Interviewer: What is the target, and where is the site?

Designer: It is the flagellar protein FliS from Veillonellaceae. The site is a mostly helical surface with hydrophobic and charged patches. Structures and binding effects here are model predictions, so experiments might disagree.

Interviewer: The target sequence is: MTGQLQRNRSVSKDTERRKAMNTMYDAVMKMEQLLGVYERLIDDLAGYMKENGIDYTNDDSVHPAIMLYSEAGRIYSRLLRTRKMEDLLRMEGEYNLMNGMVNEMKAGAWANLSGEDVSRKVM

The starting 69-residue minibinder is: MKEEIEEEADRLYEEFFENIDDIEIAAYLFNRYFQVALKSGSPEYLDKFRELMKIFRRLYVKQIKKEIQ

Predicted complex (target, then binder):
């Protein structure tokens, strides 16, 4: 009885330790995935700005692409310090929203929006 | 003012590589570089940001994976 119980506790302890290591590994893999998709999004925005002659020098009016670029870079910096899967999953949701906004902007859906309306969407 | 912003960006770029082995310092400098590059309005500095982003992602994730093992 006692030896069987000790073996059961030992097996359970090894199982819990292995599960904790897999959870940490999954979080790091998720973080790497998210860094990659944000990197591609930032590259896509940079290319769009170049193709359309969009430039950051207009202090009174900020193009939506620049606002999205700035927000995406800020999120990328935050990802570098994020270690919990719960937080990473929330940031994955932020990516999905950001990617959708980029696609809408590129499709011309924002052509009639004011700068204030755009700021509300991005922020 | 533009000259000062670009000088700060150049300094931060160099400091990033000087501190690449300290993840927390490098991440801080990376974020500072991005903010200054945005203020510069210069495509050159934003191109450098994207290159730093790719370098840091590869090195940083690799180091974190080592720490877990």
């Amino acid at each position: 009885m006692t030896g069987q119980l000790q073996r059961n506790r030992s097996v359970s302890k090894d199982t819990e330790r292995r599960k904790a290591m897999n959870t940490m590994y999954d979080a790091v893999m998720k973080m790497e995935q998210l860094l990659g998709v944000y990197e591609r999004l930032i590259d896509d925005l940079a290319g769009y700005m170049k193709e359309n002659g969009i430039d950051y020098t207009n202090d009174d009016s900020v193009h939506p692409a620049i606002m999205l670029y700035s927000e995406a870079g800020r999120i990328y910096s935050r990802l570098l310090r994020t270690r919990k899967m719960e937080d990473l999953l929330r940031m994955e949701g932020e990516y999905n929203l950001m990617n959708g906004m980029v696609n809408e902007m590129k499709a011309g859906a924002w052509a009639n929006l004011s700068g204030e309306d755009v700021s509300r969407k991005v922020m | 003012m533009k000259e000062e912003i670009e000088e700060e960006a150049d300094r931060l770029y160099e400091e990033f590589f000087e501190n690449i082995d300290d993840i927390e310092i490098a991440a801080y400098l990376f974020n500072r570089y991005f903010q200054v590059a945005l203020k510069s309005g210069s495509p050159e500095y934003l191109d450098k940001f994207r290159e730093l982003m790719k370098i840091f992602r590869r090195l940083y994730v690799k180091q974190i994976k080592k720490e877990i093992q």

What happens to the binder with aspartate in place of Asn31, leucine in place of Phe34, methionine in place of Phe49 and asparagine in place of Arg57?

Designer: Computed binding goes down, so the start remains the running best. No reliable pose emerges. Asn31's hydrogen bond to target Ser77 and Arg57's salt bridge to target Glu39 are possible casualties.

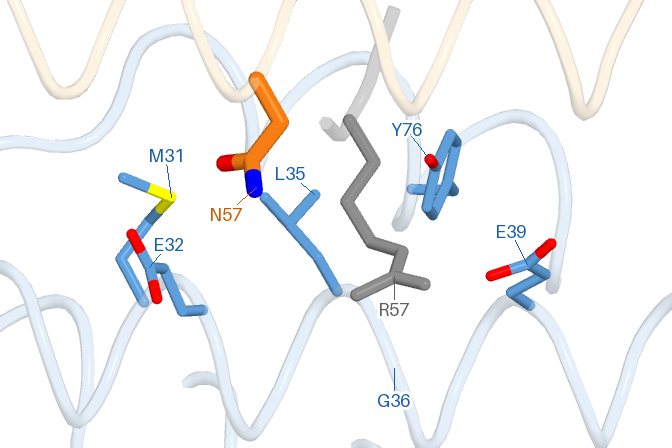
Asparagine in place of Arg57 near target Leu35 and Glu39, with old side chains gray, new ones orange and target residues blue. Throughout, dashed lines are the polar contacts of just the one model drawn; the text counts only contacts that most of the models share.

Interviewer: And tyrosine in place of Phe30, with phenylalanine in place of Pro43?

Designer: The predicted effect is strongly positive, making this the running best. Tyr30 only grazes target Tyr76 and Leu80, where phenylalanine packed. Phe43, in the third helix, rests against target Met49 and Lys50, whereas proline had no stable partner. That added packing plausibly helps, though neither mutation is tested alone.

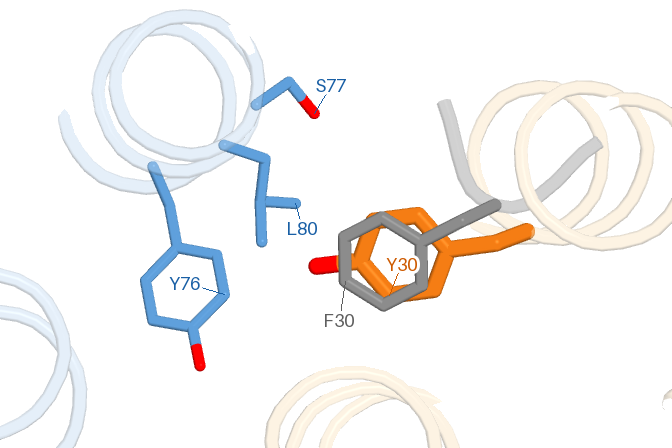
Tyrosine in place of Phe30, beside target Tyr76, Ser77 and Leu80.

Interviewer: What about methionine in place of Leu46, lysine in place of Phe49, serine in place of Met53 and methionine in place of Gln69?

Designer: This scores far below the running best, with no dependable pose. Met53 lay against target Glu39, Ile42 and Tyr76, a space serine is probably too small to fill.

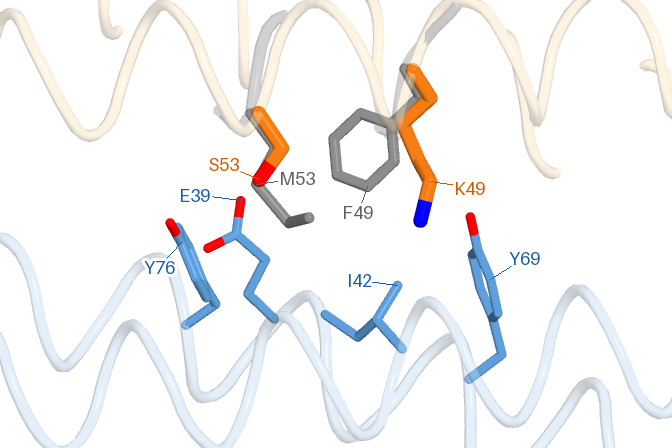
Serine in place of Met53 and lysine in place of Phe49, overlaid on the earlier pose near target Ile42, Tyr69 and Tyr76.

Interviewer: Glutamate in place of Phe34, and tyrosine in place of Ser42, tyrosine in place of Val61 and tryptophan in place of Ile64?

Designer: They are predicted to weaken binding greatly, and the pose is uncertain. Glutamate brings charge where Phe34 covered target Tyr69, Ser70 and Gly73. Tryptophan may also crowd target Val28, which Ile64 packed against.

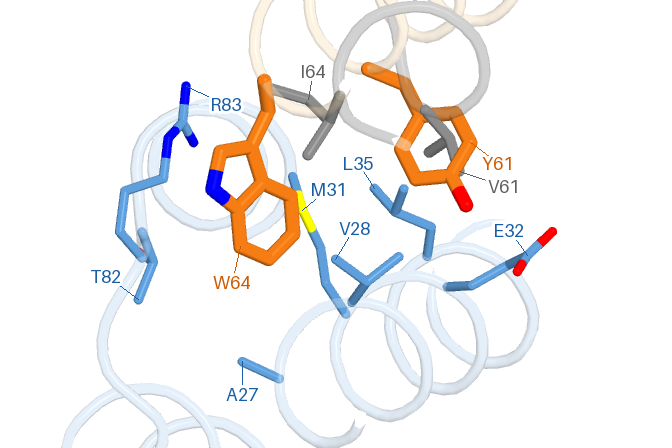
Tryptophan in place of Ile64 and tyrosine in place of Val61, near target Val28, Glu32 and Arg83.

Interviewer: How about phenylalanine in place of Leu46, glutamate in place of Asp47, glycine in place of Arg57 and valine in place of Tyr60?

Designer: Computed binding goes up, and all four carry forward. Phe46 keeps leucine's contact with target Tyr69, adds a backbone hydrogen bond there and trades target Tyr56 for Met49. Val60 still meets target Leu80. Tyr60's hydrogen bonds disappear, as do the salt bridges of Asp47 and Arg57, so these seem dispensable.

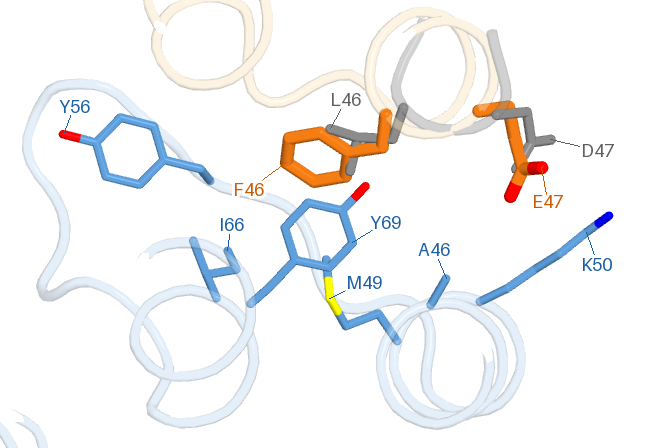
Phenylalanine in place of Leu46 and glutamate in place of Asp47, near target Met49, Lys50 and Tyr69.

Interviewer: Tyrosine in place of Phe46, asparagine in place of Phe49, serine in place of Met53 and arginine in place of Lys65?

Designer: The design is predicted to bind much more weakly. Binder positions 46 and 49 stop packing against target Tyr69, although Asn49 hydrogen-bonds to it, and Ser53 loses target Glu39 and Ile42. Arg65 keeps the salt bridge to target Glu32. Polar contacts apparently cannot replace the lost packing.

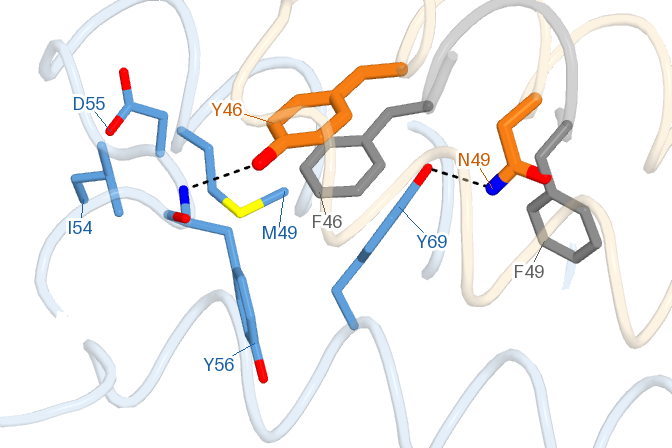
Tyrosine in place of Phe46 and asparagine in place of Phe49, near target Met49 and Tyr69.

Interviewer: And threonine in place of Phe46, glutamate in place of Arg50 and valine in place of Ile68?

Designer: Computed binding holds about level, so the running best stays. Thr46 retains target Tyr69, and Val68 retains target Met24. Glu50 turns a salt bridge with target Asp43 into a like-charge pairing, perhaps offset by its hydrogen bond to Tyr69 and a new bridge from binder Glu47 to target Lys50.

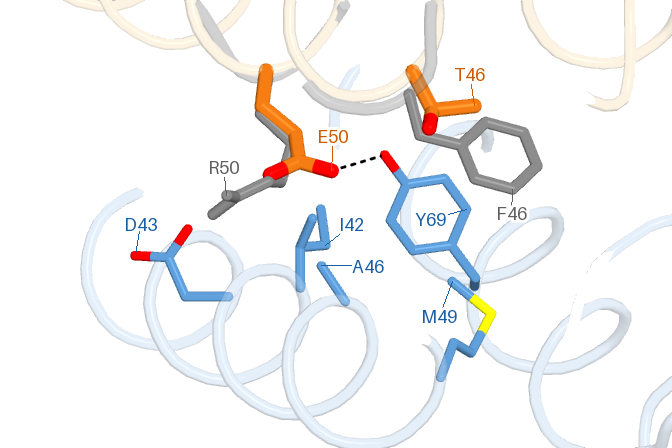
Glutamate in place of Arg50 and threonine in place of Phe46, near target Asp43 and Tyr69.

Interviewer: What of tyrosine in place of Phe34, lysine in place of Phe43 and threonine in place of Met53?

Designer: The predicted effect is strongly negative, with no trustworthy pose. All three make packing residues more polar, and lysine may repel target Lys50, which Phe43 leaned on.

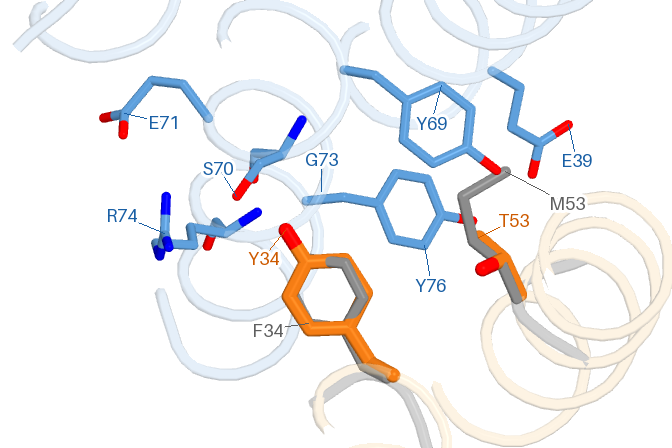
Tyrosine in place of Phe34 and threonine in place of Met53, overlaid on the earlier pose near target Ser70, Gly73 and Tyr76.

Interviewer: Lysine in place of Glu7, glycine in place of Arg50, leucine in place of Phe56 and asparagine in place of Ile68?

Designer: This scores about even with the running best and is not kept. Position 7 makes no lasting contact, Leu56 still reaches target Leu80, and Asn68 keeps target Met24. Gly50 gives up all of arginine's contacts, possibly compensated by binder Glu47 again pairing with target Lys50.

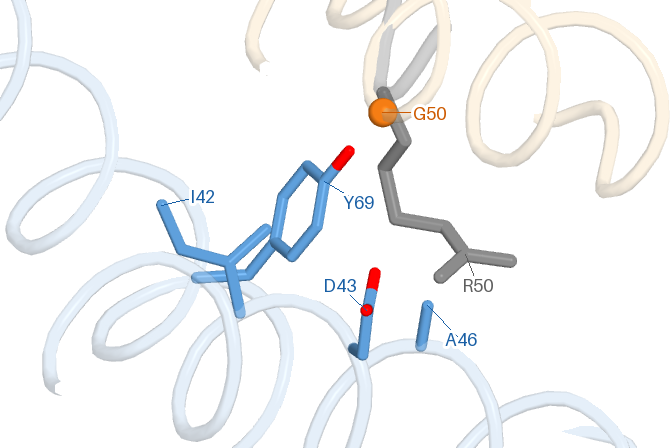
Glycine in place of Arg50, near target Ile42, Asp43 and Tyr69.

Interviewer: And leucine in place of Gly41, with phenylalanine in place of Arg50?

Designer: Computed binding goes down sharply. Leu41 gains packing on target Tyr56, and Phe50 reaches target Gly73 but loses the Asp43 bridge. Since glycine and glutamate are tolerated at 50, added bulk is the likelier problem. It may displace the binder's second helix, whose Asn31 loses its hydrogen bond to target Ser77 and whose Phe34 leaves target Ser70 and Gly73.

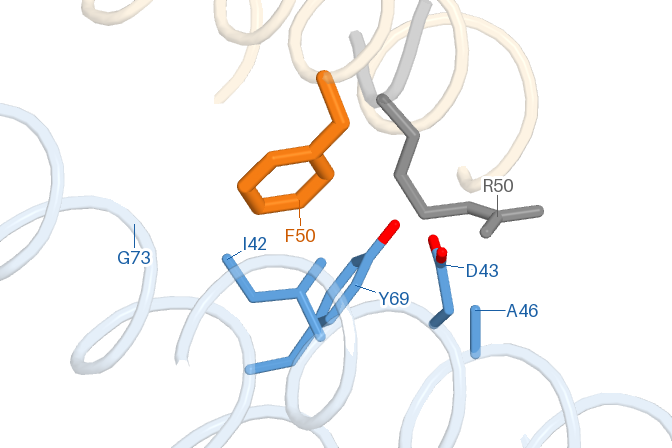
Phenylalanine in place of Arg50, near target Ile42, Tyr69 and Gly73.

Interviewer: Isoleucine in place of Tyr30, glutamate in place of Phe43, histidine in place of Val61 and arginine in place of Lys65?

Designer: These are predicted to weaken binding severely, leaving the pose unresolved. Phe43 spanned target Met49, Lys50 and the loop through Asp55, a broad surface that charged glutamate probably covers poorly.

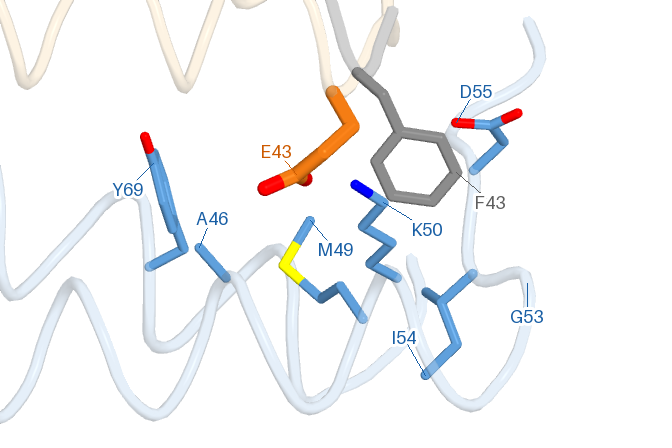
Glutamate in place of Phe43, overlaid on the earlier pose near target Met49, Lys50 and Asp55.

Interviewer: What about glutamine in place of Asn31, isoleucine in place of Phe43, valine in place of Phe56 and phenylalanine in place of Gly57?

Designer: The design scores far below the running best and lacks a credible pose. Isoleucine is hydrophobic but may not match Phe43's flat ring. Phe57 could also crowd target Tyr76 and Leu80, which glycine only brushed.

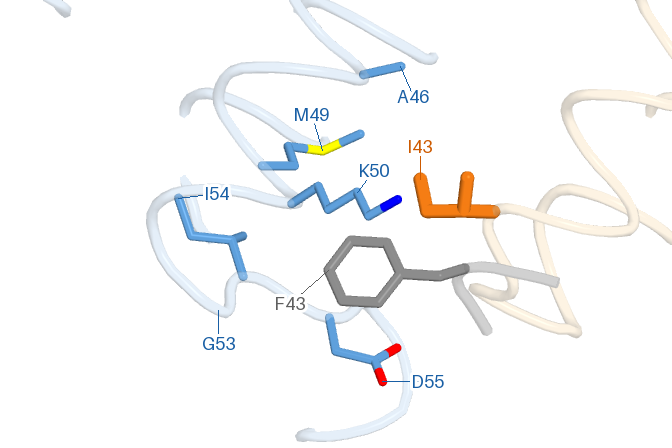
Isoleucine in place of Phe43, near target Met49, Lys50 and Ile54.

Interviewer: Valine in place of Phe34, glutamate in place of Gln35 and leucine in place of Ser40?

Designer: This is predicted to bind more tightly and becomes the running best. Val34 sits against target Ser77 instead of Ser70, Gly73 and Arg74. Binder Tyr30 now hydrogen-bonds to Ser77, as Asn31 did, and packs against target Leu80. Glu35 has no steady partner and Leu40 just skims target Tyr56, so the smaller valine may let the helix reseat.

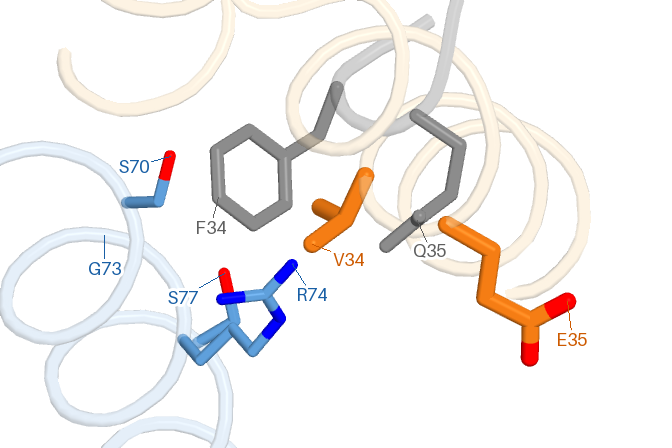
Valine in place of Phe34 and glutamate in place of Gln35, near target Gly73, Arg74 and Ser77.

Interviewer: And phenylalanine in place of Tyr30, isoleucine in place of Met53 and serine in place of Ile68?

Designer: The predicted effect is large and negative. Phe30 cannot hydrogen-bond to target Ser77, though binder Asn31 resumes that role. Ile53 keeps target Tyr76 but loses Glu39 and Ile42, suggesting methionine's reach matters. Ser68 loses target Tyr25 and Val28.

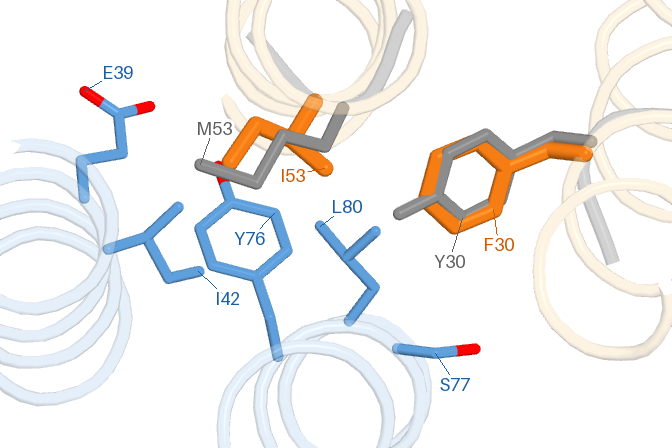
Isoleucine in place of Met53 and phenylalanine in place of Tyr30, near target Ile42, Tyr76 and Ser77.

Interviewer: Threonine in place of Val34, tryptophan in place of Met53, methionine in place of Gly57 and tryptophan in place of Val60?

Designer: Computed binding goes down steeply, and no convincing pose forms. The three larger side chains may overfill the space around target Tyr76 and Leu80, where their predecessors sat.

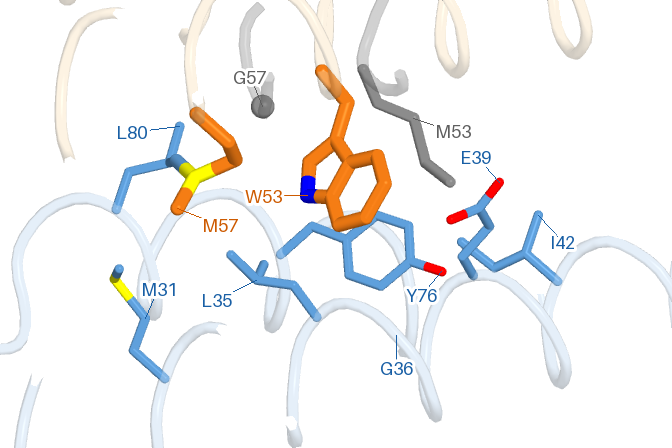
Tryptophan in place of Met53 and methionine in place of Gly57, near target Glu39, Tyr76 and Leu80.

Interviewer: What about glutamate in place of Lys39 and leucine in place of Ile68?

Designer: Predicted binding is essentially unchanged, and neither is kept. Lys39 hardly reached target Arg74, and glutamate finds no regular partner. Leu68 covers target Met24, Tyr25 and Val28 as isoleucine did.

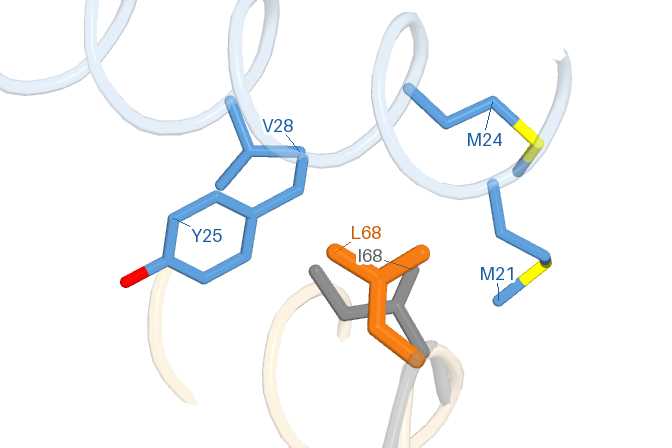
Leucine in place of Ile68, near target Met24, Tyr25 and Val28.

Interviewer: Which design is best overall?

Designer: The one that adds Val34, Glu35 and Leu40 to Tyr30, Phe43, Phe46, Glu47, Gly57 and Val60. It scores far above the start, with a confidently predicted interface.

Its sequence is: MKEEIEEEADRLYEEFFENIDDIEIAAYLYNRYVEVALKLGSFEYFEKFRELMKIFGRLVVKQIKKEIQ

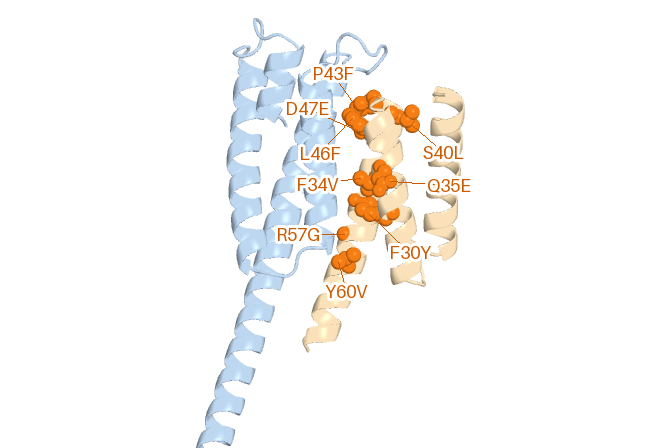
The final complex, with the target pale blue, the binder pale orange and side chains that differ from the start as orange spheres.

Interviewer: So what does this target want from a binder?

Designer: The predictions favor well-fitted hydrophobic packing, though mutations come in groups, so individual roles are inferred. That means an aromatic ring at binder position 43 against target Met49 and Lys50, and flexible methionine at 53 between target Ile42 and Tyr76. Every design replacing Phe43 or Met53 scores far lower.

Binder Phe46 and Phe49 suit target Tyr69, while Tyr30 with a small, nonpolar Val34 suits target Ser77. Binder Leu38, Val60 and Ile64 extend the packing, and Lys54 and Lys65 pair with target Asp43 and Glu32. Positions 50 and 68 accept several side chains. The predictions disfavor charge at 34 or 43, and added bulk around 41, 50, 57 and 64.